Q: What surface of the target does the binder cover?

A: The target is [ribosomal protein bS18]-alanine N-acetyltransferase, and the minibinder lays its second and third helices across several strands, a short helix and the neighbouring loops. All structures and binding outcomes here come from computation, not measurement.

Q: Here is the target: MINKIVPLESQHHDDVWRIERAANTFPWAESMIRKEPNNIATNFVLLVDDILVGYCYGQLVAGEATLLNIAVDPNLQGKGYGKALLEGFIDILQQRNAEDIWLEVRASNARAYKLYEAAGFNEINRREGYYPSENGREDALIMTYLVM

And the starting binder, our first parent sequence: MELTDEEIIEKIKEFIKELKNEDSDMDEVLEIFMDLLDLLVDKGNKKLAKILIRIYFLRRELQ

Computed backbone of the complex, before any changes:
């Protein structure tokens, strides 16, 4: 079994879009998924034996990195791929001299929160009612990883 | 497209306005933010872009 983290490129977009719609209750617009990377983009996919299992979208500006979106194919979850992808993202950004990595996560998303916390992210802020939800609005948690 | 300092200020104001709008689509707000940051870097304003990222994440409330 061979795991590779490589840049997210246009050949990956169909698989990424399929996963985004399947994995996220509130998916990004298709146009955001298919957007060509700009100069600050740090987007990657995880390939396992040449099969795309997950992806992340991020950015890096002047030492400030953001994890914008991360997902694993729902049919392949529970195999450590989310952890592998997140750790690979952190490692690449560390190599690119990131000082901080920021993210936002829905307060109800306990699985993602635990994944981020286990990787070394710390909750530093909470935004009341930031996200729309089925029953009104939901809080966002702001987490950061200090890259050393 | 080249932007003047005034046009950059207007884009920052637009971003802040959308951040404060409770009816805004969060994906649209995020896309505006990403495009603004790329523009600032392209114009050589990395320090301002860094500051905007930190303000975005560290702010308590906008309302």
């Amino acid at each position: 079994m061979i795991n590779k983290i490589v840049p997210l490129e246009s050949q990956h977009h169909d698989d990424v879009w399929r996963i985004e719609r399947a994995a996220n209750t509130f998916p990004w617009a298709e146009s955001m998924i298919r957007k060509e990377p700009n100069n600050i983009a740090t987007n990657f996919v995880l390939l396992v034996d040449d099969i795309l299992v997950g992806y992340c979208y991020g950015q890096l500006v002047a030492g400030e990195a953001t994890l914008l979106n991360i997902a694993v194919d729902p049919n392949l979850q529970g195999k450590g791929y989310g952890k592998a992808l997140l750790e690979g993202f952190i490692d690449i950004l560390q190599q690119r001299n990131a000082e901080d990595i920021w993210l936002e996560v829905r307060a109800s998303n306990a699985r993602a929160y635990k994944l981020y916390e286990a990787a070394g992210f710390n909750e530093i802020n909470r935004r009341e009612g930031y996200y729309p939800s089925e029953n009104g609005r939901e809080d966002a948690l702001i987490m950061t990883y200090l890259v050393m | 497209m080249e932007l003047t300092d005034e046009e950059i200020i207007e884009k920052i104001k637009e971003f802040i306005k959308e951040l404060k709008n409770e009816d805004s689509d969060m994906d649209e707000v995020l896309e505006i933010f990403m495009d603004l940051l790329d523009l600032l870097v392209d114009k050589g304003n990395k320090k301002l872009a860094k500051i905007l990222i930190r303000i975005y994440f560290l702010r308590r409330e906008l309302q």

What happens with binder aspartate 27 to glutamine plus arginine 59 to glycine?

A: Predicted binding is about the same. In helix 2, Gln27 still rests on target Trp28 and Met32 and adds hydrogen bonds to the backbone of target Pro27 and Ala29. Gly59, in the binder's tail, gives up contact with target Asn125 and Arg127. Gain and loss may cancel.

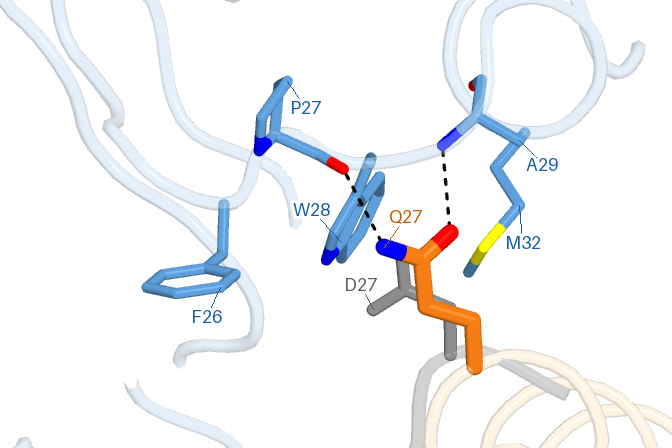
Aspartate 27 to glutamine near target Pro27, Trp28, Ala29 and Met32, with the old side chain gray, the new orange and the target blue. In every panel, a dashed line is a polar contact in that particular model; a bond that most other predictions lack is treated as absent in the text.

Q: And glutamate 31 to lysine with arginine 54 to threonine?

A: This mutant has weaker predicted binding. Lys31 puts a positive charge where glutamate paired with target Lys35. Thr54, in helix 3, loses the packing on target Trp102 and the salt bridges to target Glu64 and Asp100. Either substitution could be responsible.

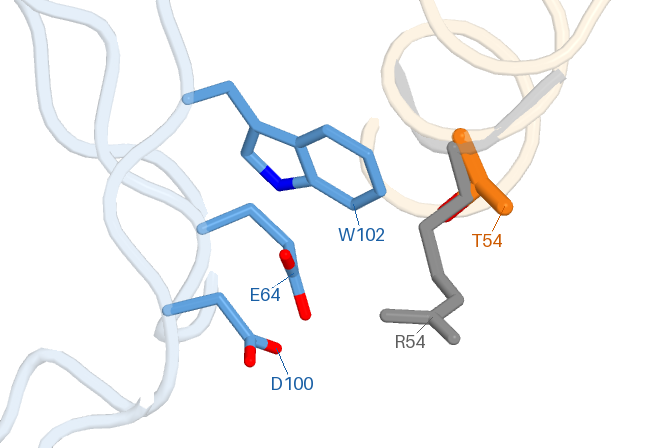
Arginine 54 to threonine near target Glu64, Asp100 and Trp102.

Q: Aspartate 27 to leucine?

A: Predicted binding hardly moves. Leu27 keeps target Trp28 but leaves target Met32, so the negative charge seems dispensable here.

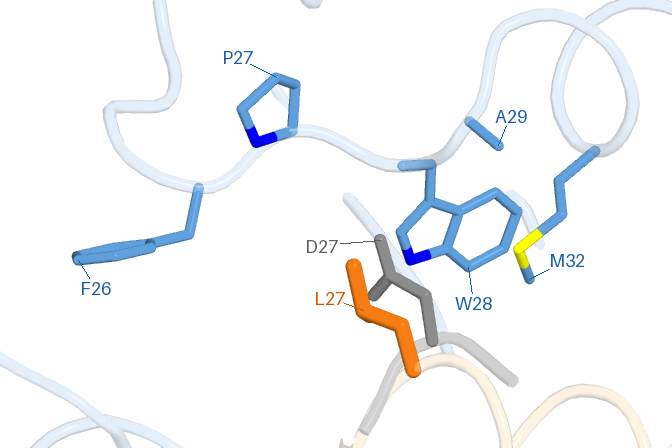
Aspartate 27 to leucine near target Trp28 and Met32.

Q: What about valine 41 to isoleucine, in helix 2?

A: Binding is predicted to be weaker. Both side chains lie against target Ile40 and Val61, so the contacts offer no clear explanation.

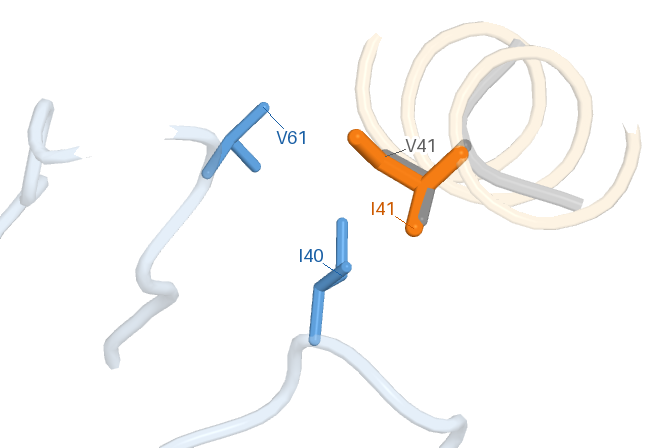
Valine 41 to isoleucine near target Ile40 and Val61.

Q: Isoleucine 55 to tyrosine together with phenylalanine 57 to tyrosine?

A: The pair leaves predicted binding much as it was. Binder position 55 makes no lasting contact either way. Tyr57 keeps a ring against target Thr66, Trp102, Glu104 and Ile142, and hydrogen-bonds to that threonine while losing target Leu103 and Asn125. The site appears to accept either ring.

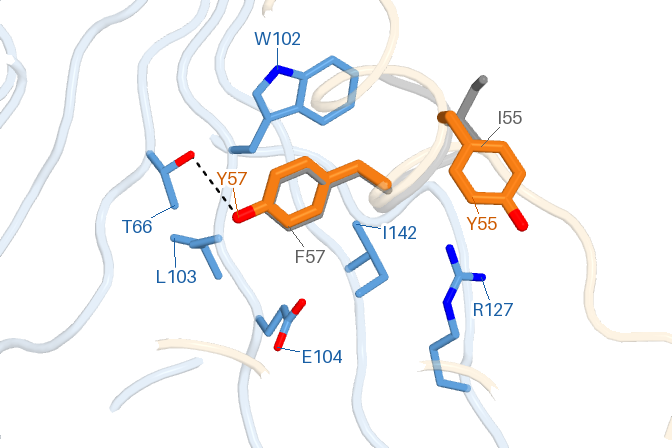
Phenylalanine 57 to tyrosine and isoleucine 55 to tyrosine, with target Thr66, Trp102, Glu104 and Ile142.

Q: Glutamate 22 to leucine, in the loop before helix 2?

A: There is no real change in predicted binding. A glancing contact with target Arg137 becomes a backbone hydrogen bond, while helix 3 loses some contact with target Ala62, Glu64 and Glu104, perhaps offsetting it.

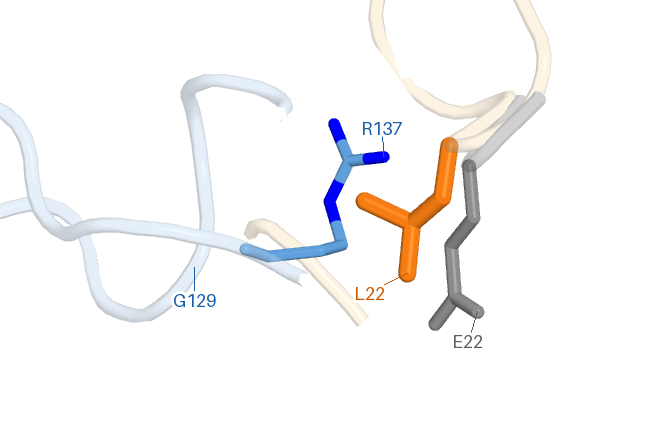
Glutamate 22 to leucine near target Gly129 and Arg137.

Q: How does aspartate 38 to glutamate with arginine 59 to tyrosine fare?

A: Predicted binding weakens. The longer Glu38, in helix 2, hydrogen-bonds to target Asn38 instead of the backbone of target Asn39. Tyr59 only brushes target Asn125 and Arg127. Their separate effects are unknown.

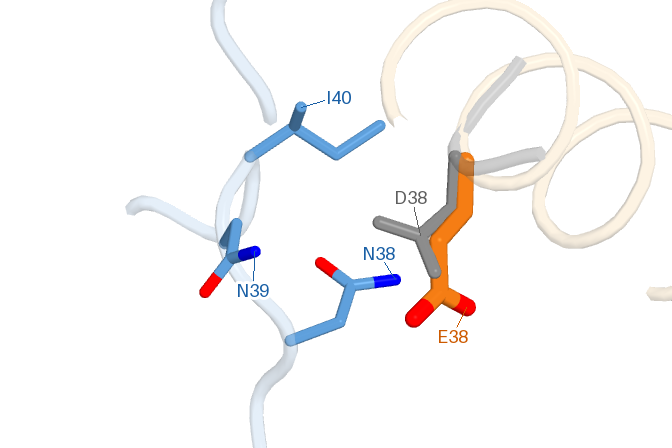
Aspartate 38 to glutamate near target Asn38, Asn39 and Ile40.

Q: Leucine 30 to phenylalanine?

A: Predicted binding is far weaker. Leu30 sits against target Leu68, whereas Phe30 finds no steady partner, and binder Glu31 and Asp35 both lose their salt bridges to target Lys35. The bulky ring probably dislodges helix 2.

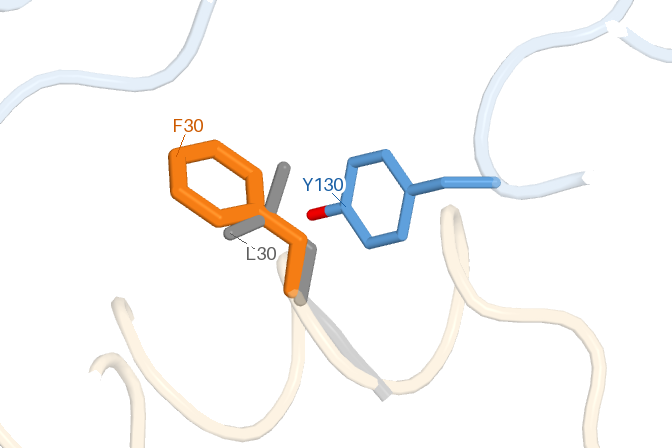
Leucine 30 to phenylalanine near target Tyr130, with the old binder laid onto the new pose.

Q: Phenylalanine 57 to valine plus arginine 59 to tryptophan?

A: This mutant is predicted to bind much more weakly, and it cannot be placed reliably on the target. Valine may be too small to replace the ring that spans target Thr66, Trp102 and Ile142, though Trp59 could contribute too.

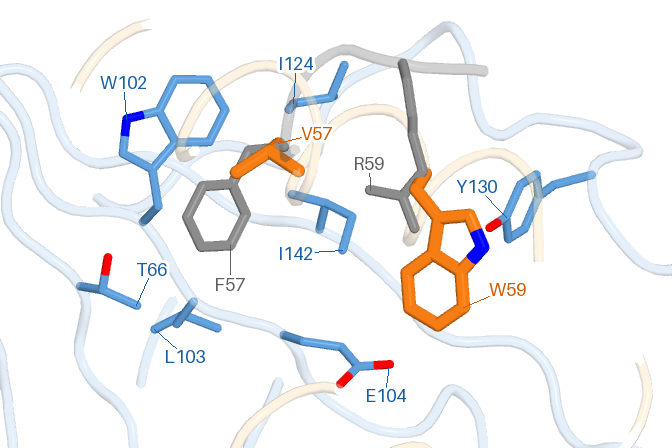
Phenylalanine 57 to valine and arginine 59 to tryptophan, with target Thr66, Trp102, Ile124 and Ile142.

Q: Alanine 49 to valine, in helix 3?

A: The prediction is weaker binding. Alanine just grazes target Val61, and valine presses on both it and target Ala62. However, binder Lys50, Ile53 and Arg54 each lose some packing, suggesting that the added bulk shifts the helix.

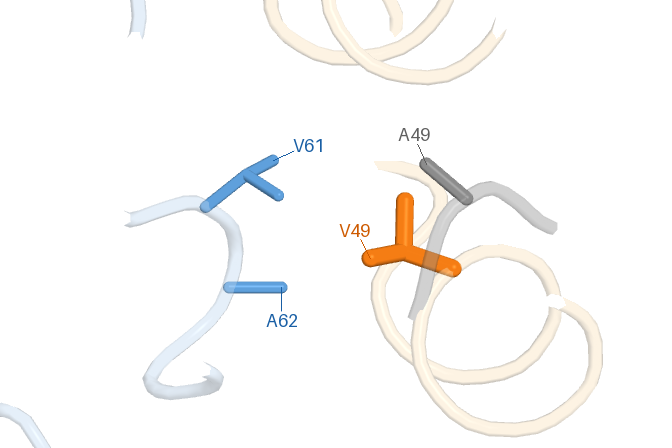
Alanine 49 to valine near target Val61 and Ala62.

Q: Glutamate 31 to proline with phenylalanine 57 to isoleucine?

A: Predicted binding becomes much weaker, and the binder's position is uncertain. Proline cannot pair with target Lys35 and may distort helix 2, while isoleucine removes the ring beside target Trp102. Either might be enough.

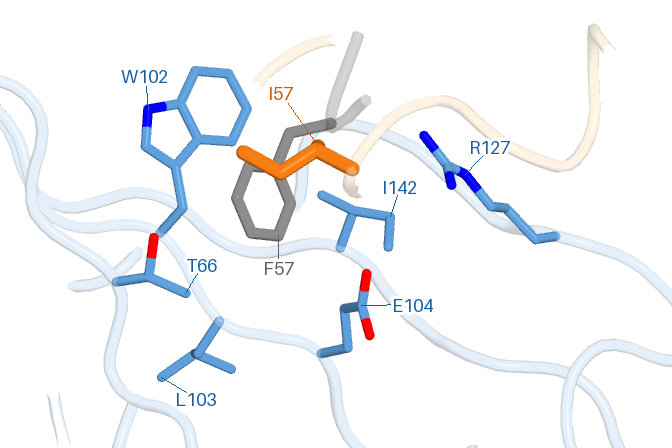
Phenylalanine 57 to isoleucine near target Thr66, Trp102 and Ile142.

Q: Arginine 54 to methionine?

A: Predicted binding holds steady. Met54 only skims target Glu64 and Trp102 and forms no salt bridges, so those charge pairs look dispensable. The earlier weakening with Thr54 may therefore reflect its shortness or the accompanying Lys31.

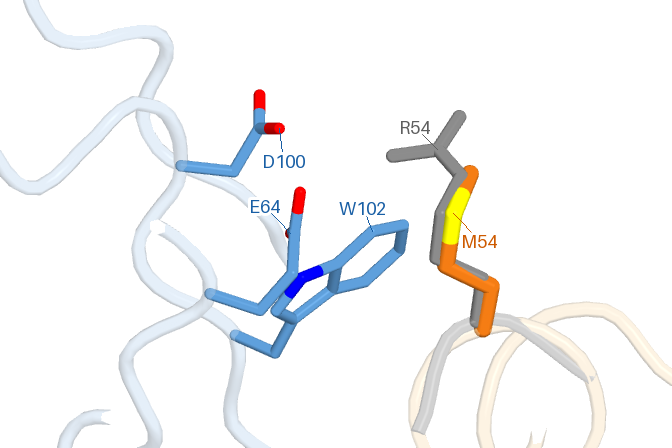
Arginine 54 to methionine near target Glu64, Asp100 and Trp102.

Q: Aspartate 27 to glutamate?

A: Binding is predicted to be similar. Glu27 keeps target Trp28 and Met32 and reaches the backbone of target Ala29, to no evident benefit. This position seems tolerant.

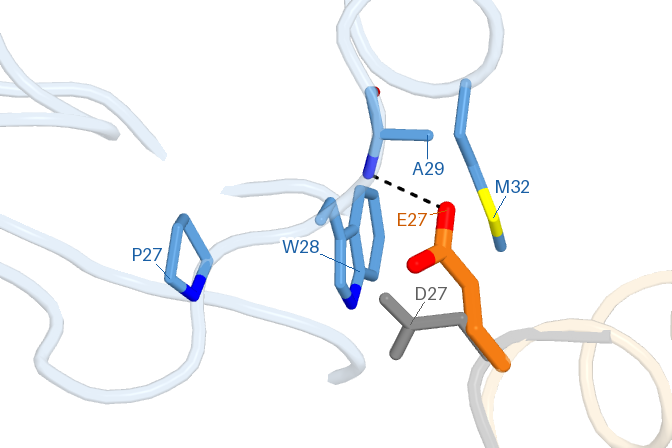
Aspartate 27 to glutamate near target Trp28, Ala29 and Met32.

Q: Lysine 46 to serine with isoleucine 53 to valine, both in helix 3?

A: Predicted binding is stronger, and this mutant becomes the parent sequence. Ser46, like the lysine, makes little contact, and Val53 retains target Val61 and Glu64. Binder Leu37 takes over from Val41 against target Val61, and binder Met26 reaches target Pro132. Smaller side chains may let the helices settle better, but neither substitution can be credited alone.

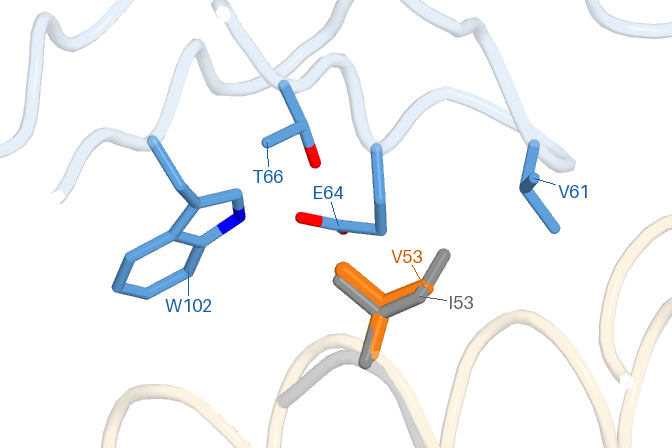
Isoleucine 53 to valine near target Val61, Glu64, Thr66 and Trp102.

Q: On that parent sequence, what does leucine 58 to tyrosine do?

A: It weakens predicted binding. At the end of helix 3, Tyr58 keeps target Trp102 and adds target Ile124, but binder Arg59 loses a backbone hydrogen bond to target Arg127, and binder Met26 leaves target Pro132. The ring may nudge the binder out of place.

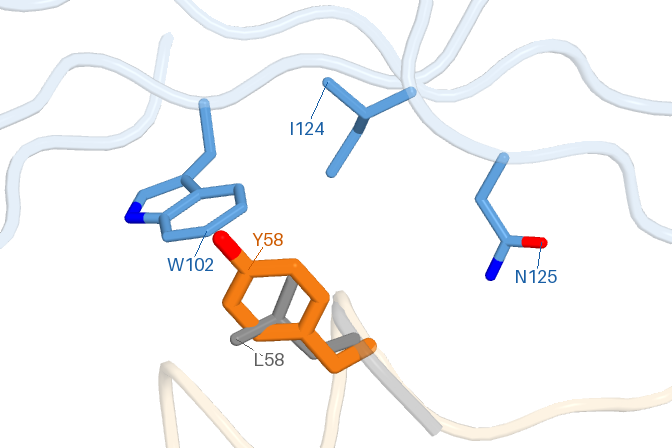
Leucine 58 to tyrosine near target Trp102, Ile124 and Asn125.

Q: Leucine 37 to glutamine?

A: Weaker binding is expected. Gln37 still meets target Val61, but a polar amide probably suits that hydrophobic neighbour less well. Binder Met26 and Arg59 lose the same contacts as in the previous mutant.

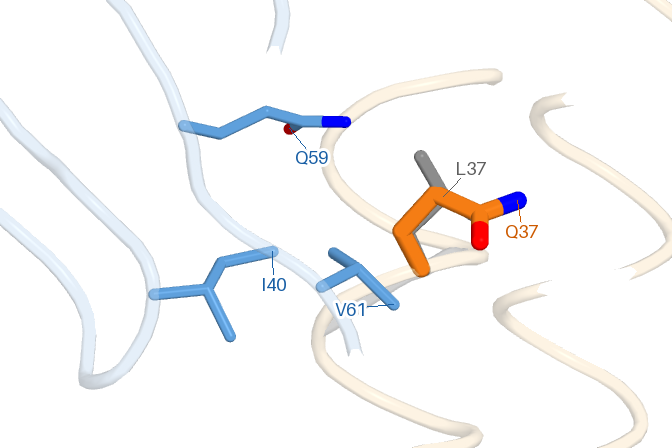
Leucine 37 to glutamine near target Ile40, Gln59 and Val61.

Q: Glutamate 31 to aspartate plus aspartate 38 to methionine?

A: Together they give weaker predicted binding. Asp31 preserves the salt bridge to target Lys35. Met38 lies along target Asn38, Asn39 and Ile40 but cannot make aspartate's hydrogen bond to the backbone there, a plausible cause that this pair does not isolate.

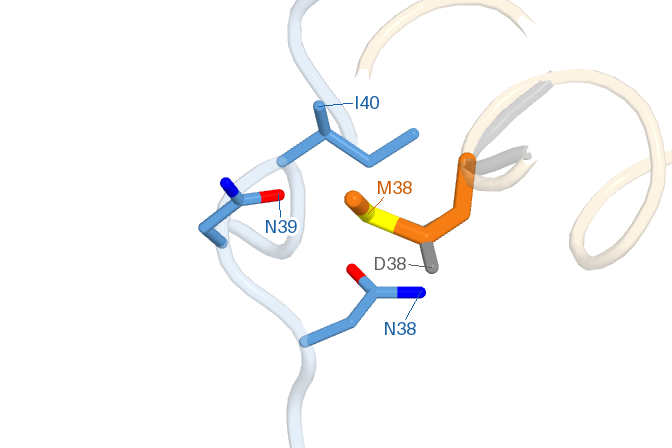
Aspartate 38 to methionine near target Asn38, Asn39 and Ile40.

Q: Lysine 50 to tyrosine with leucine 58 to valine?

A: Predicted binding is far weaker, with no dependable model of the complex. Tyrosine lacks the charge with which Lys50 pairs with target Glu64 and Glu99, and valine shortens the side chain resting on target Trp102. Both may matter.

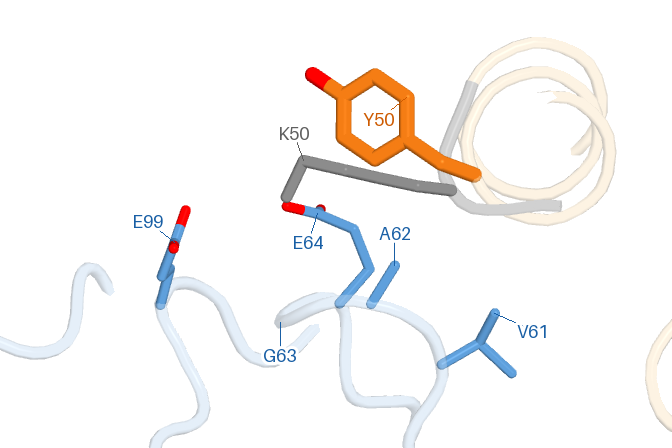
Lysine 50 to tyrosine near target Ala62, Glu64 and Glu99.

Q: Methionine 26 to proline?

A: Predicted binding grows stronger, so the substitution is kept. Pro26 adds target Tyr131 to methionine's contacts with target Tyr130 and Pro132, although binder Asp27 leaves target Trp28 and Met32. Proline often suits the start of a helix, as here, and its ring probably fits this aromatic loop well.

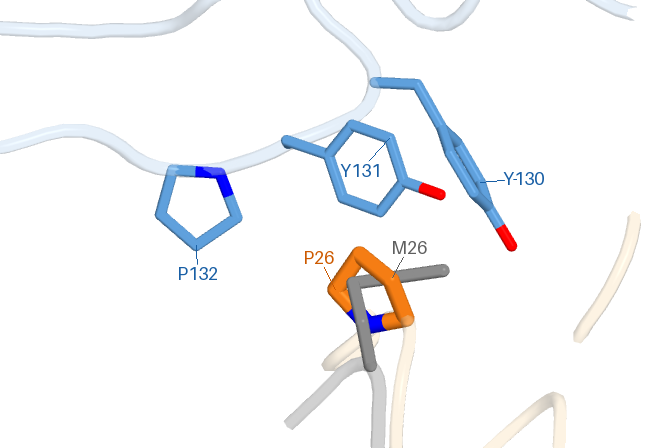
Methionine 26 to proline near target Tyr130, Tyr131 and Pro132.

Q: Which design is best overall?

A: The one combining methionine 26 to proline, lysine 46 to serine and isoleucine 53 to valine. Its interface is modelled with confidence, and its predicted binding is stronger than the starting binder's.

Its sequence is: MELTDEEIIEKIKEFIKELKNEDSDPDEVLEIFMDLLDLLVDKGNSKLAKILVRIYFLRRELQ

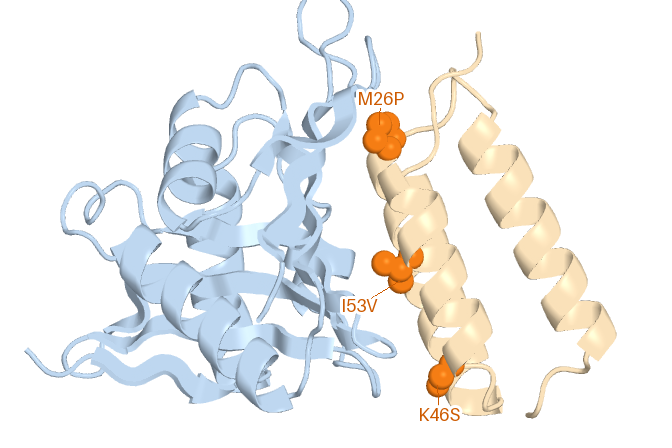
The final complex, with the target pale blue, the binder pale orange and the side chains that differ from the start as orange spheres.

Q: What does this target want from a binder?

A: On helix 2, the predictions favor proline at binder position 26 against the target's Tyr130 loop, leucine at 30 against target Leu68, and leucine at 37 and valine at 41 near target Val61. On helix 3, they favor an aromatic ring at 57 and leucine at 58 beside target Trp102, alanine at 49, and the small pair Ser46 and Val53.

With less certainty, since these were only changed in pairs, they favor an acid at binder position 31 facing target Lys35, aspartate at 38 beside target Asn38, and lysine at 50 between target Glu64 and Glu99. Binder positions 22 and 27 tolerate the substitutions tried, and 54 accepts methionine.

The predictions argue against extra bulk at binder positions 30, 41, 49 and 58, a polar side chain at 37, and probably loss of the ring at 57.